Side-chain choices for a minibinder against an Actinomycetes M20/M25/M40 family metallo-hydrolase

This site on an M20/M25/M40 family metallo-hydrolase from Actinomycetes posed a mixed chemical problem. Nonpolar helix and strand surfaces lay beside charged side chains and exposed backbone groups, so a binder had to cover greasy patches without stranding polar atoms away from water. All structures and binding effects described here are computed estimates, and only experiments could confirm them.

Target sequence: MNDPWDPVALLAEIAPIGVDTERGGWSRHAFDEHDDALRAWFVERASALGLEVEADRNGNVWAHWGRGPGTIAVGSHLDSVPGGGALDGPLGVVSALTAVARLKAEGAKPAAPIAVAVFAEEEGSRFGVACLGSKLMAGQIEPARAAALSGADGVCLADAARAHGIDPARFGRD

Starting 65-residue minibinder: MIETLKELLMEIAYEVFERFRDDDDDEIIEEIINSLRNEFVLDGDEPLYSEEEIEKFEERLRRSR

Predicted complex (target, then binder):
């Protein structure tokens, strides 16, 4: 049986999600149905690995191996530009999952807690501001301004977030 | 511990390169390098790897062809 934490196997699991037959490649935009499937996939895989999974107030997803001061947090994203490649974003996420799996299989006990993050709207393809989820977390964008950002379809971030159980009144530094 | 994690992540990226490469490996190399530069981040949007580290890794990918 193949290693379920092999990084290419993990990439193959998400390969069907968001295929862009017109441009080639993938189109996976913040809070669309493809992003929903990818976030659910991440939650399932991280949970199966024994990590504690949570979403923050800004829609970023965190998978924790332990908690406490000095946490080493590494992250990437799963959204894409229209017609994006297979690796831009997903490579970082699958690599982090594989790395944790290998450390656990070796019986490693990290000196500091480890967190794997999936940041919302890194590419800025839907709402026009790159790194939106991490900027909200760091306090680098005014929450009210972020909430009002609109995509080409006229849906603002506030409405998209509400549809996904994220309260835009809670956007902000975390 | 951060340096150990950085090395492991970079080795995993190399493994993916070897498994994904095809007739046009320049495109695969470019995508992996862009990921390391822009998408492997620490604590939000701070790059995990320096440009020097990325340049060394790119040289490694190109030598392995």
């Amino acid at each position: 049986m193949n290693d379920p934490w092999d990084p290419v196997a993990l990439l193959a699991e998400i390969a069907p999600i968001g295929v862009d037959t017109e441009r080639g490649g993938w189109s996976r935009h913040a809070f669309d149905e493809h992003d929903d499937a990818l976030r659910a996939w991440f939650v399932e895989r991280a949970s199966a690995l024994g990590l504690e999974v949570e979403a923050d107030r800004n829609g970023n997803v965190w998978a924790h191996w332990g908690r406490g001061p000095g946490t080493i947090a590494v992250g990437s994203h799963l959204d894409s530009v229209p017609g994006g490649g297979a690796l831009d974003g997903p490579l970082g996420v699958v690599s982090a999952l594989t790395a944790v799996a290998r450390l656990k299989a070796e019986g490693a006990k990290p000196a500091a807690p480890i967190a794997v993050a999936v940041f919302a709207e890194e590419e800025g393809s839907r709402f026009g501001v790159a790194c939106l989820g991490s900027k909200l977390m760091a306090g680098q964008i005014e929450p009210a301004r972020a909430a009002a950002l609109s995509g080409a379809d006229g849906v603002c971030l506030a409405d998209a977030a509400r549809a996904h159980g994220i309260d835009p009144a809670r956007f902000g530094r975390d | 511990m951060i340096e150990t994690l950085k090395e492991l992540l970079m080795e995993i990226a190399y493994e993916v390169f070897e498994r994904f490469r095809d007739d046009d490996d320049d495109e695969i190399i470019e995508e992996i390098i862009n990921s390391l530069r822009n998408e492997f981040v620490l604590d939000g949007d701070e790059p995990l790897y320096s440009e020097e580290e990325i340049e060394k890794f790119e040289e490694r990918l190109r030598r392995s062809r």

The binder met the target mainly through its first two helices and the loop after them. Each trial was built on the best design so far and compared with it.

In trial 1, bearing the L9F substitution, the binder was predicted to bind with about unchanged strength. L9, in helix 1, rested against target S95 and A96, and the larger ring also reached V74 and A99. However, binder L5 lost target V74, and binder S35 and E39 lost hydrogen bonds. The gains and losses may have cancelled, and leucine stayed.

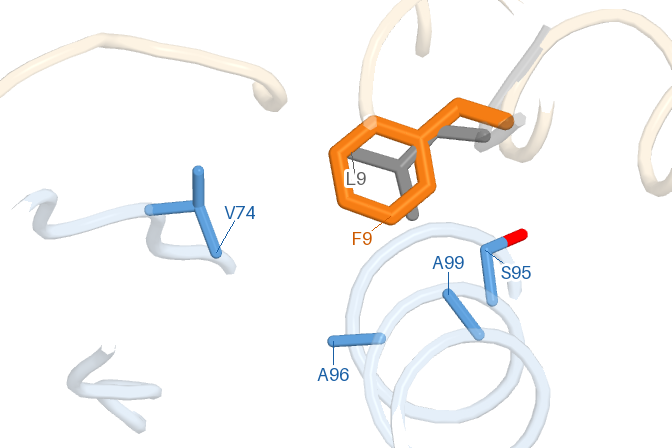
L9F beside target V74, S95, A96 and A99, with the old side chain gray, the new one orange and target residues blue. Here and below, any dashes link polar atoms that lie close in one sampled model; the text goes by what most predictions agree on, which may be fewer bonds.

Trial 2 indicated that if F20R were made, binding would probably improve. F20, in the loop after helix 1, lay against target V8, L11 and L87, whereas arginine only grazed A86 and L87. Binder V16 gained contact with target L11, and binder I28 with target L87. Arginine's own contacts did not explain the gain, though a side chain comfortable in water may have let its neighbors settle. F20R was carried forward.

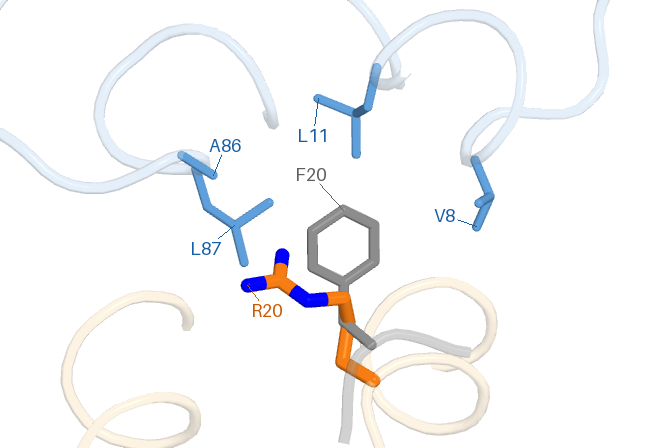
F20R with target V8, L11, A86 and L87.

When the binder took on N38S/V41D in trial 3, its predicted engagement was enhanced. In helix 2, N38 had only brushed target E122, while the shorter serine hydrogen-bonded to target H77, replacing binder E39 as its partner. In the loop, D41 gave up valine's backbone hydrogen bond with target G75 and its contact with F119, and merely skimmed A73. Binder S35 gained a hydrogen bond to the target G89 backbone. The rearranged polar contacts may have outweighed the losses, but neither substitution was tested alone. Both were kept.

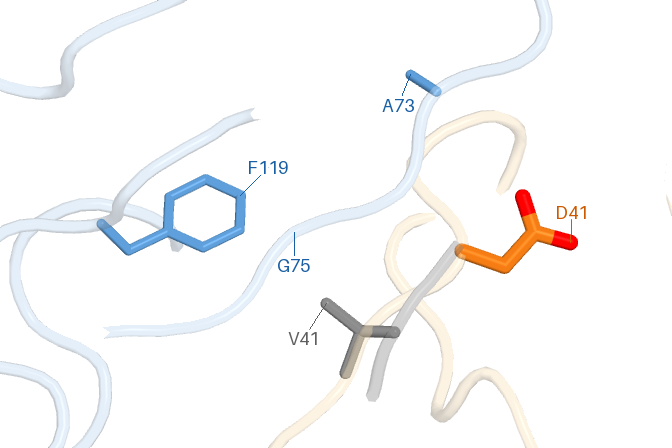
V41D with target A73, G75 and F119.

With L8I/E31V/D41N in trial 4, computed binding came out weaker than for the best design so far. I8 retained leucine's contacts with target A99 and L103, and binder position 41 remained marginal. The clearest change was in helix 2, where E31 had hydrogen-bonded to the backbone of target A86 and L87. Valine still touched L87 but had no polar group for those bonds, making it the likeliest culprit. The set was dropped.

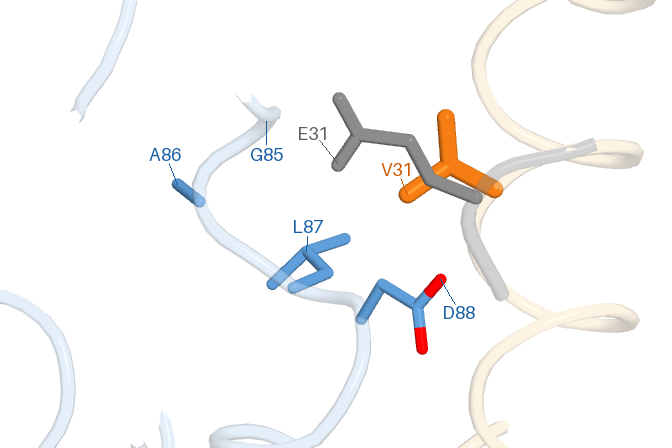
E31V with target G85, A86, L87 and D88.

Bearing I12K/V16I/L42Y in trial 5, the binder was predicted to bind less strongly. I12, in helix 1, had nestled among target P7, S95, T98 and A99. Lysine lost P7 and A99 and put a positive charge near target R102, whose salt bridge with binder E15 disappeared. I16 preserved valine's contacts, while Y42 kept its backbone bond to target A73 but lost leucine's packing against W62, A73 and F119. Charge repulsion and poorer loop packing were both plausible causes, and nothing was kept.

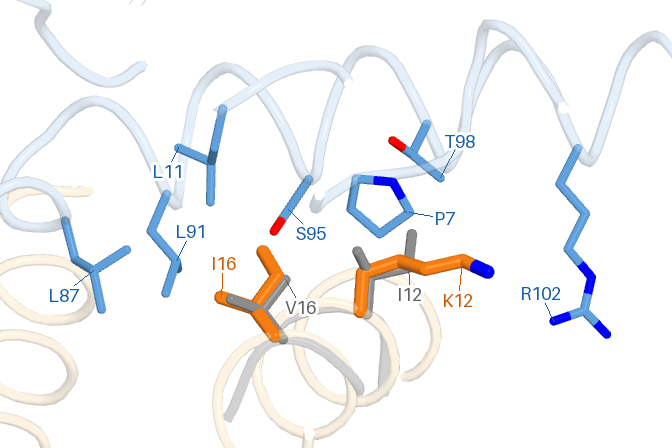
V16I and I12K with target P7, L11, L91, S95, T98 and R102.

Trial 6 suggested that if E15A/D41S/L48G were made, binding would probably be compromised. Alanine removed the salt bridge from helix 1 to target R102, and glycine removed the contact between binder loop residue L48 and target V74. S41, like aspartate, hardly reached target A73, so the other truncations seemed more likely to be responsible. The set was discarded.

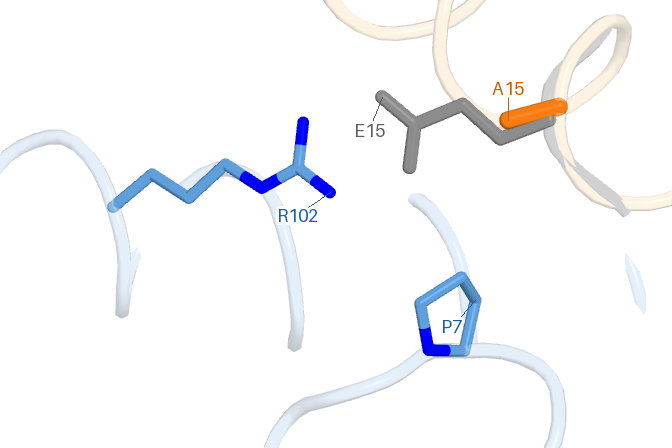
E15A with target P7 and R102.

When the binder took on I12A in trial 7, its modelled engagement was roughly preserved. Alanine lost target A99 but still met P7, S95 and T98. Bulk was apparently dispensable here, which suggested that any harm from the earlier lysine came from its charge or length more than from lost packing. I12 stayed.

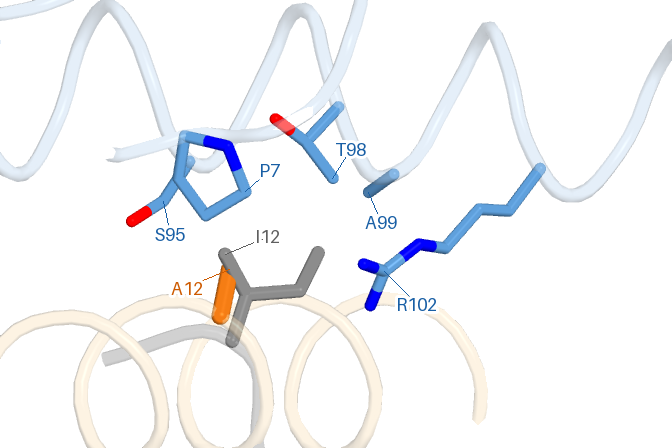
I12A with target P7, S95, T98, A99 and R102.

With L5V/V16T/S35T in trial 8, predicted binding came out far weaker. In helix 1, the shorter V5 no longer reached target V74, and the more polar T16 lost target P7 and L11, retaining L91. In helix 2, T35 kept serine's hydrogen bonds to the target backbone but lost contact with D88, and binder S38 lost its bond to target H77. Loosening both helices together may explain the size of the drop. None of these was retained.

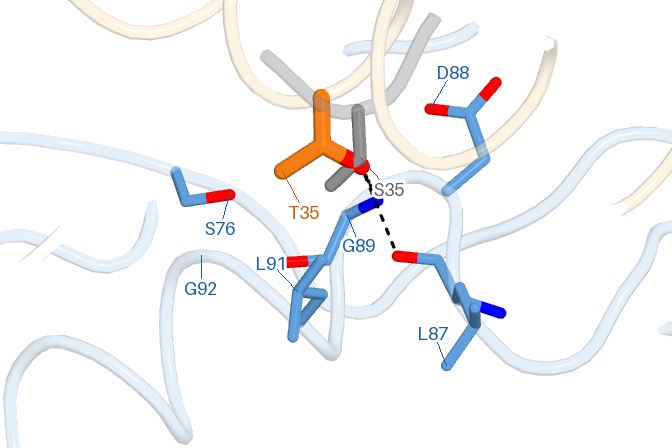
S35T with target L87, D88, G89, L91 and G92.

Bearing L42M in trial 9, the binder was expected to bind about as strongly as before. Methionine exchanged this loop residue's contacts with target W62 and F119 for one with T71, while keeping both the packing and the backbone bond at A73. A flexible nonpolar chain seemed an adequate substitute, but L42 remained.

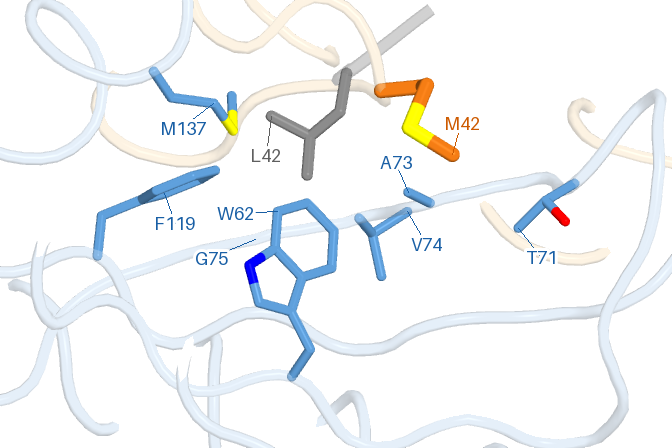
L42M with target W62, T71, A73 and F119.

According to trial 10, if S35N/F40D were made, binding would probably suffer. The longer N35 kept the bond to the target G89 backbone but traded the one at L87 for G92. D40 retained the loop's backbone bond with target G75, although holding a charge against that strand may have carried a desolvation cost. Binder L5 and A13 also lost target V74 and L91, respectively. The pair was dropped.

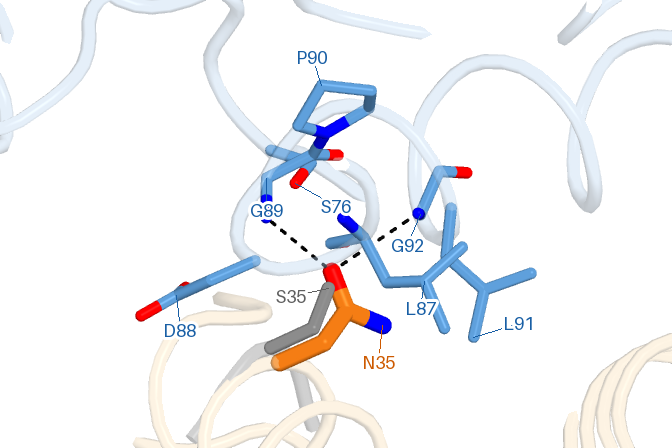
S35N with target L87, D88, G89, L91 and G92.

When the binder took on E39M in trial 11, its engagement was predicted to hold about steady. Both side chains lay against target G92, and binder S35 added a hydrogen bond to that residue's backbone. This loop position did not appear to need a charge, but with no clear gain, E39 stayed.

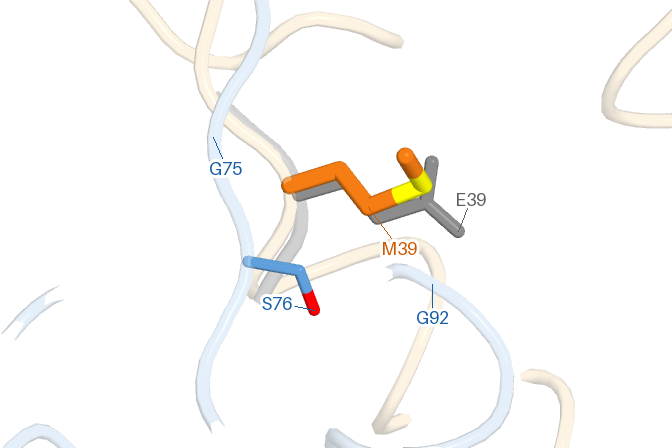
E39M with target G75, S76 and G92.

With E31L in trial 12, modelled binding came out weaker. Leucine retained contact with target L87 but lost G85 and the hydrogen bonds to the A86 and L87 backbone, and binder A13 lost target L91. This lone substitution supported the suspicion from trial 4: a carboxylate can accept hydrogen bonds from backbone amides, and hydrocarbon contact apparently could not compensate. E31 was retained.

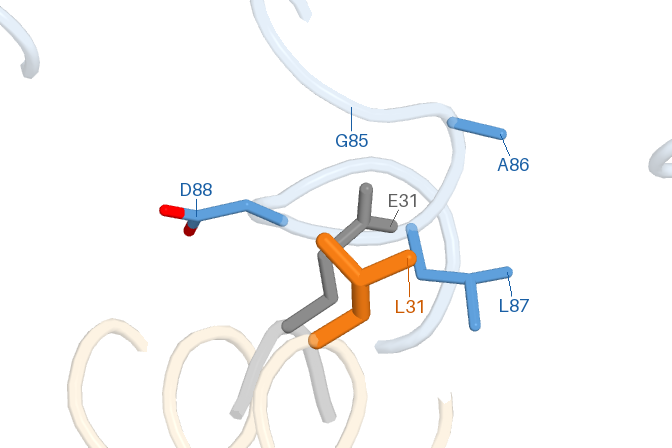
E31L with target G85, A86, L87 and D88.

Bearing E15D/R20F in trial 13, the binder had weaker predicted binding. Aspartate kept the charge but, being a methylene shorter, seemed unable to bridge to target R102. Restoring F20 recovered contacts with target V8 and L11 while binder V16 lost L11, undoing a gain from trial 2. Both changes may have contributed, and neither was kept.

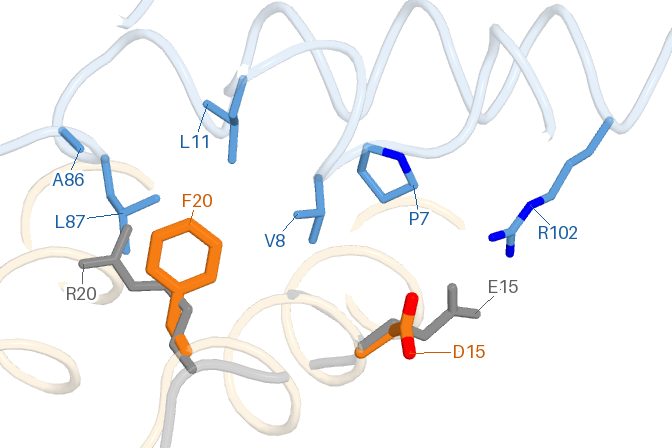
R20F and E15D with target V8, L11, A86, L87 and R102.

Trial 14 indicated that if N34Q/S38N/E39S were made, binding would probably be compromised. Q34, in helix 2, made fuller contact with target D88, but N38 hydrogen-bonded to D88 in place of H77, and the small S39 lost target G92. Binder L5 and A13 again lost their packing. The missing H77 bond may have mattered, though its effect could not be separated from the rest. The set was discarded.

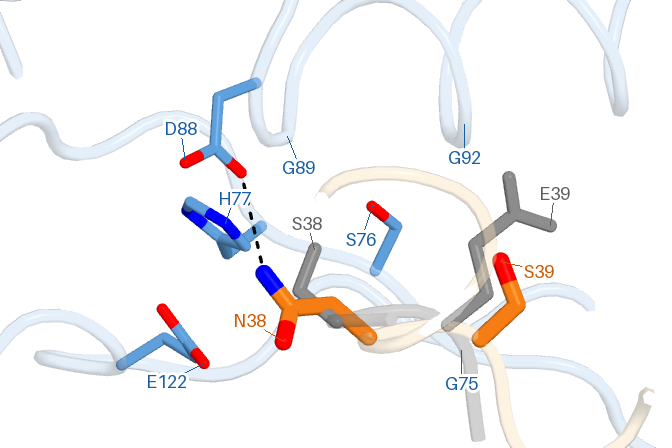
S38N and E39S with target G75, H77, D88 and G92.

When the binder took on N34Q/F40Y/L42V in trial 15, its predicted engagement was enhanced. Q34, like asparagine, only brushed target D88. Y40 kept the backbone bond with target G75 and added contact with F119. V42 kept leucine's contacts, including the backbone bond with target A73, and added V74 and M137. Beta-branched valine favors an extended backbone, which may have helped the loop lie along the target strand. No substitution could be credited alone, and all were carried forward.

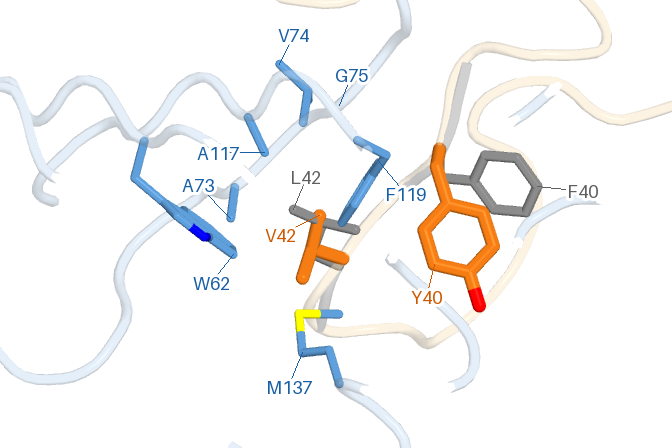
L42V and F40Y with target W62, A73, V74, G75, F119 and M137.

With L5A/E31P/S38E in trial 16, computed binding came out weaker than for the best design so far. A5 lost target V74, and P31 lost the bonds to the target A86 and L87 backbone. E38 still bonded to target H77 but brought negative charge close to D88, E122 and E123. Any of these could have hurt, and none was kept.

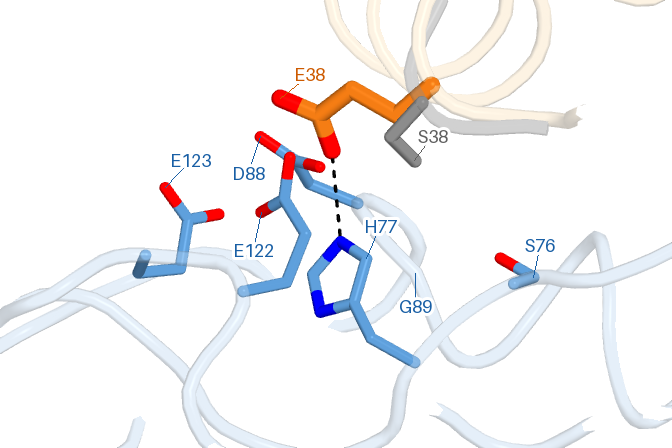
S38E with target H77, D88, E122 and E123.

The best design overall came from trial 15 and carried F20R/N34Q/N38S/F40Y/V41D/L42V. It was predicted to bind far better than the starting design, with a confidently modelled interface.

Final sequence: MIETLKELLMEIAYEVFERRRDDDDDEIIEEIIQSLRSEYDVDGDEPLYSEEEIEKFEERLRRSR

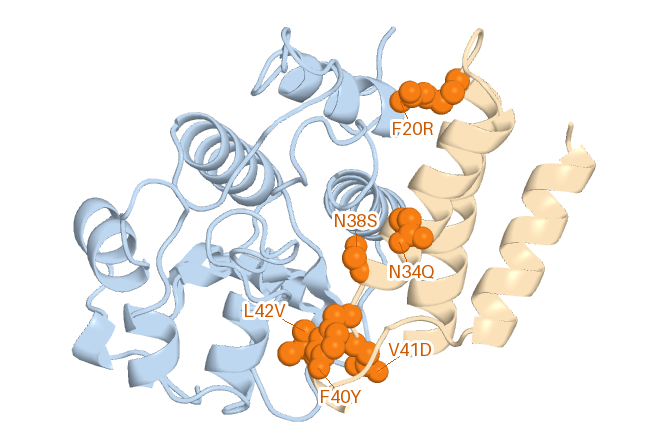
The whole final complex, with the target pale blue, the binder pale orange and side chains that differ from the start as orange spheres.

For this target, the predictions favored a nonpolar face on binder helix 1, with L5 reaching target V74, L8 and L9 against the target helix, and V16 covering target P7, L11 and L91. Binder position 9 tolerated phenylalanine, and position 12 tolerated alanine. Alongside that face, binder E15 and R19 formed salt bridges with target R102 and D6, and arginine was preferred to phenylalanine at binder position 20. On helix 2, the favored side chains were polar: glutamate at 31 and serine at 35 for the target's loop backbone, and serine at 38 for target H77. The following binder loop did best with backbone bonds to target G75 and A73, supported by an aromatic residue at 40 and a compact nonpolar one at 42.

The clearest thing to avoid was a nonpolar replacement for binder E31. On the less certain evidence of combined substitutions, the predictions also disfavored shortening binder L5 or E15, making position 16 polar, putting an acid at 40, and placing positive charge beside target R102 or negative charge beside target D88, E122 and E123.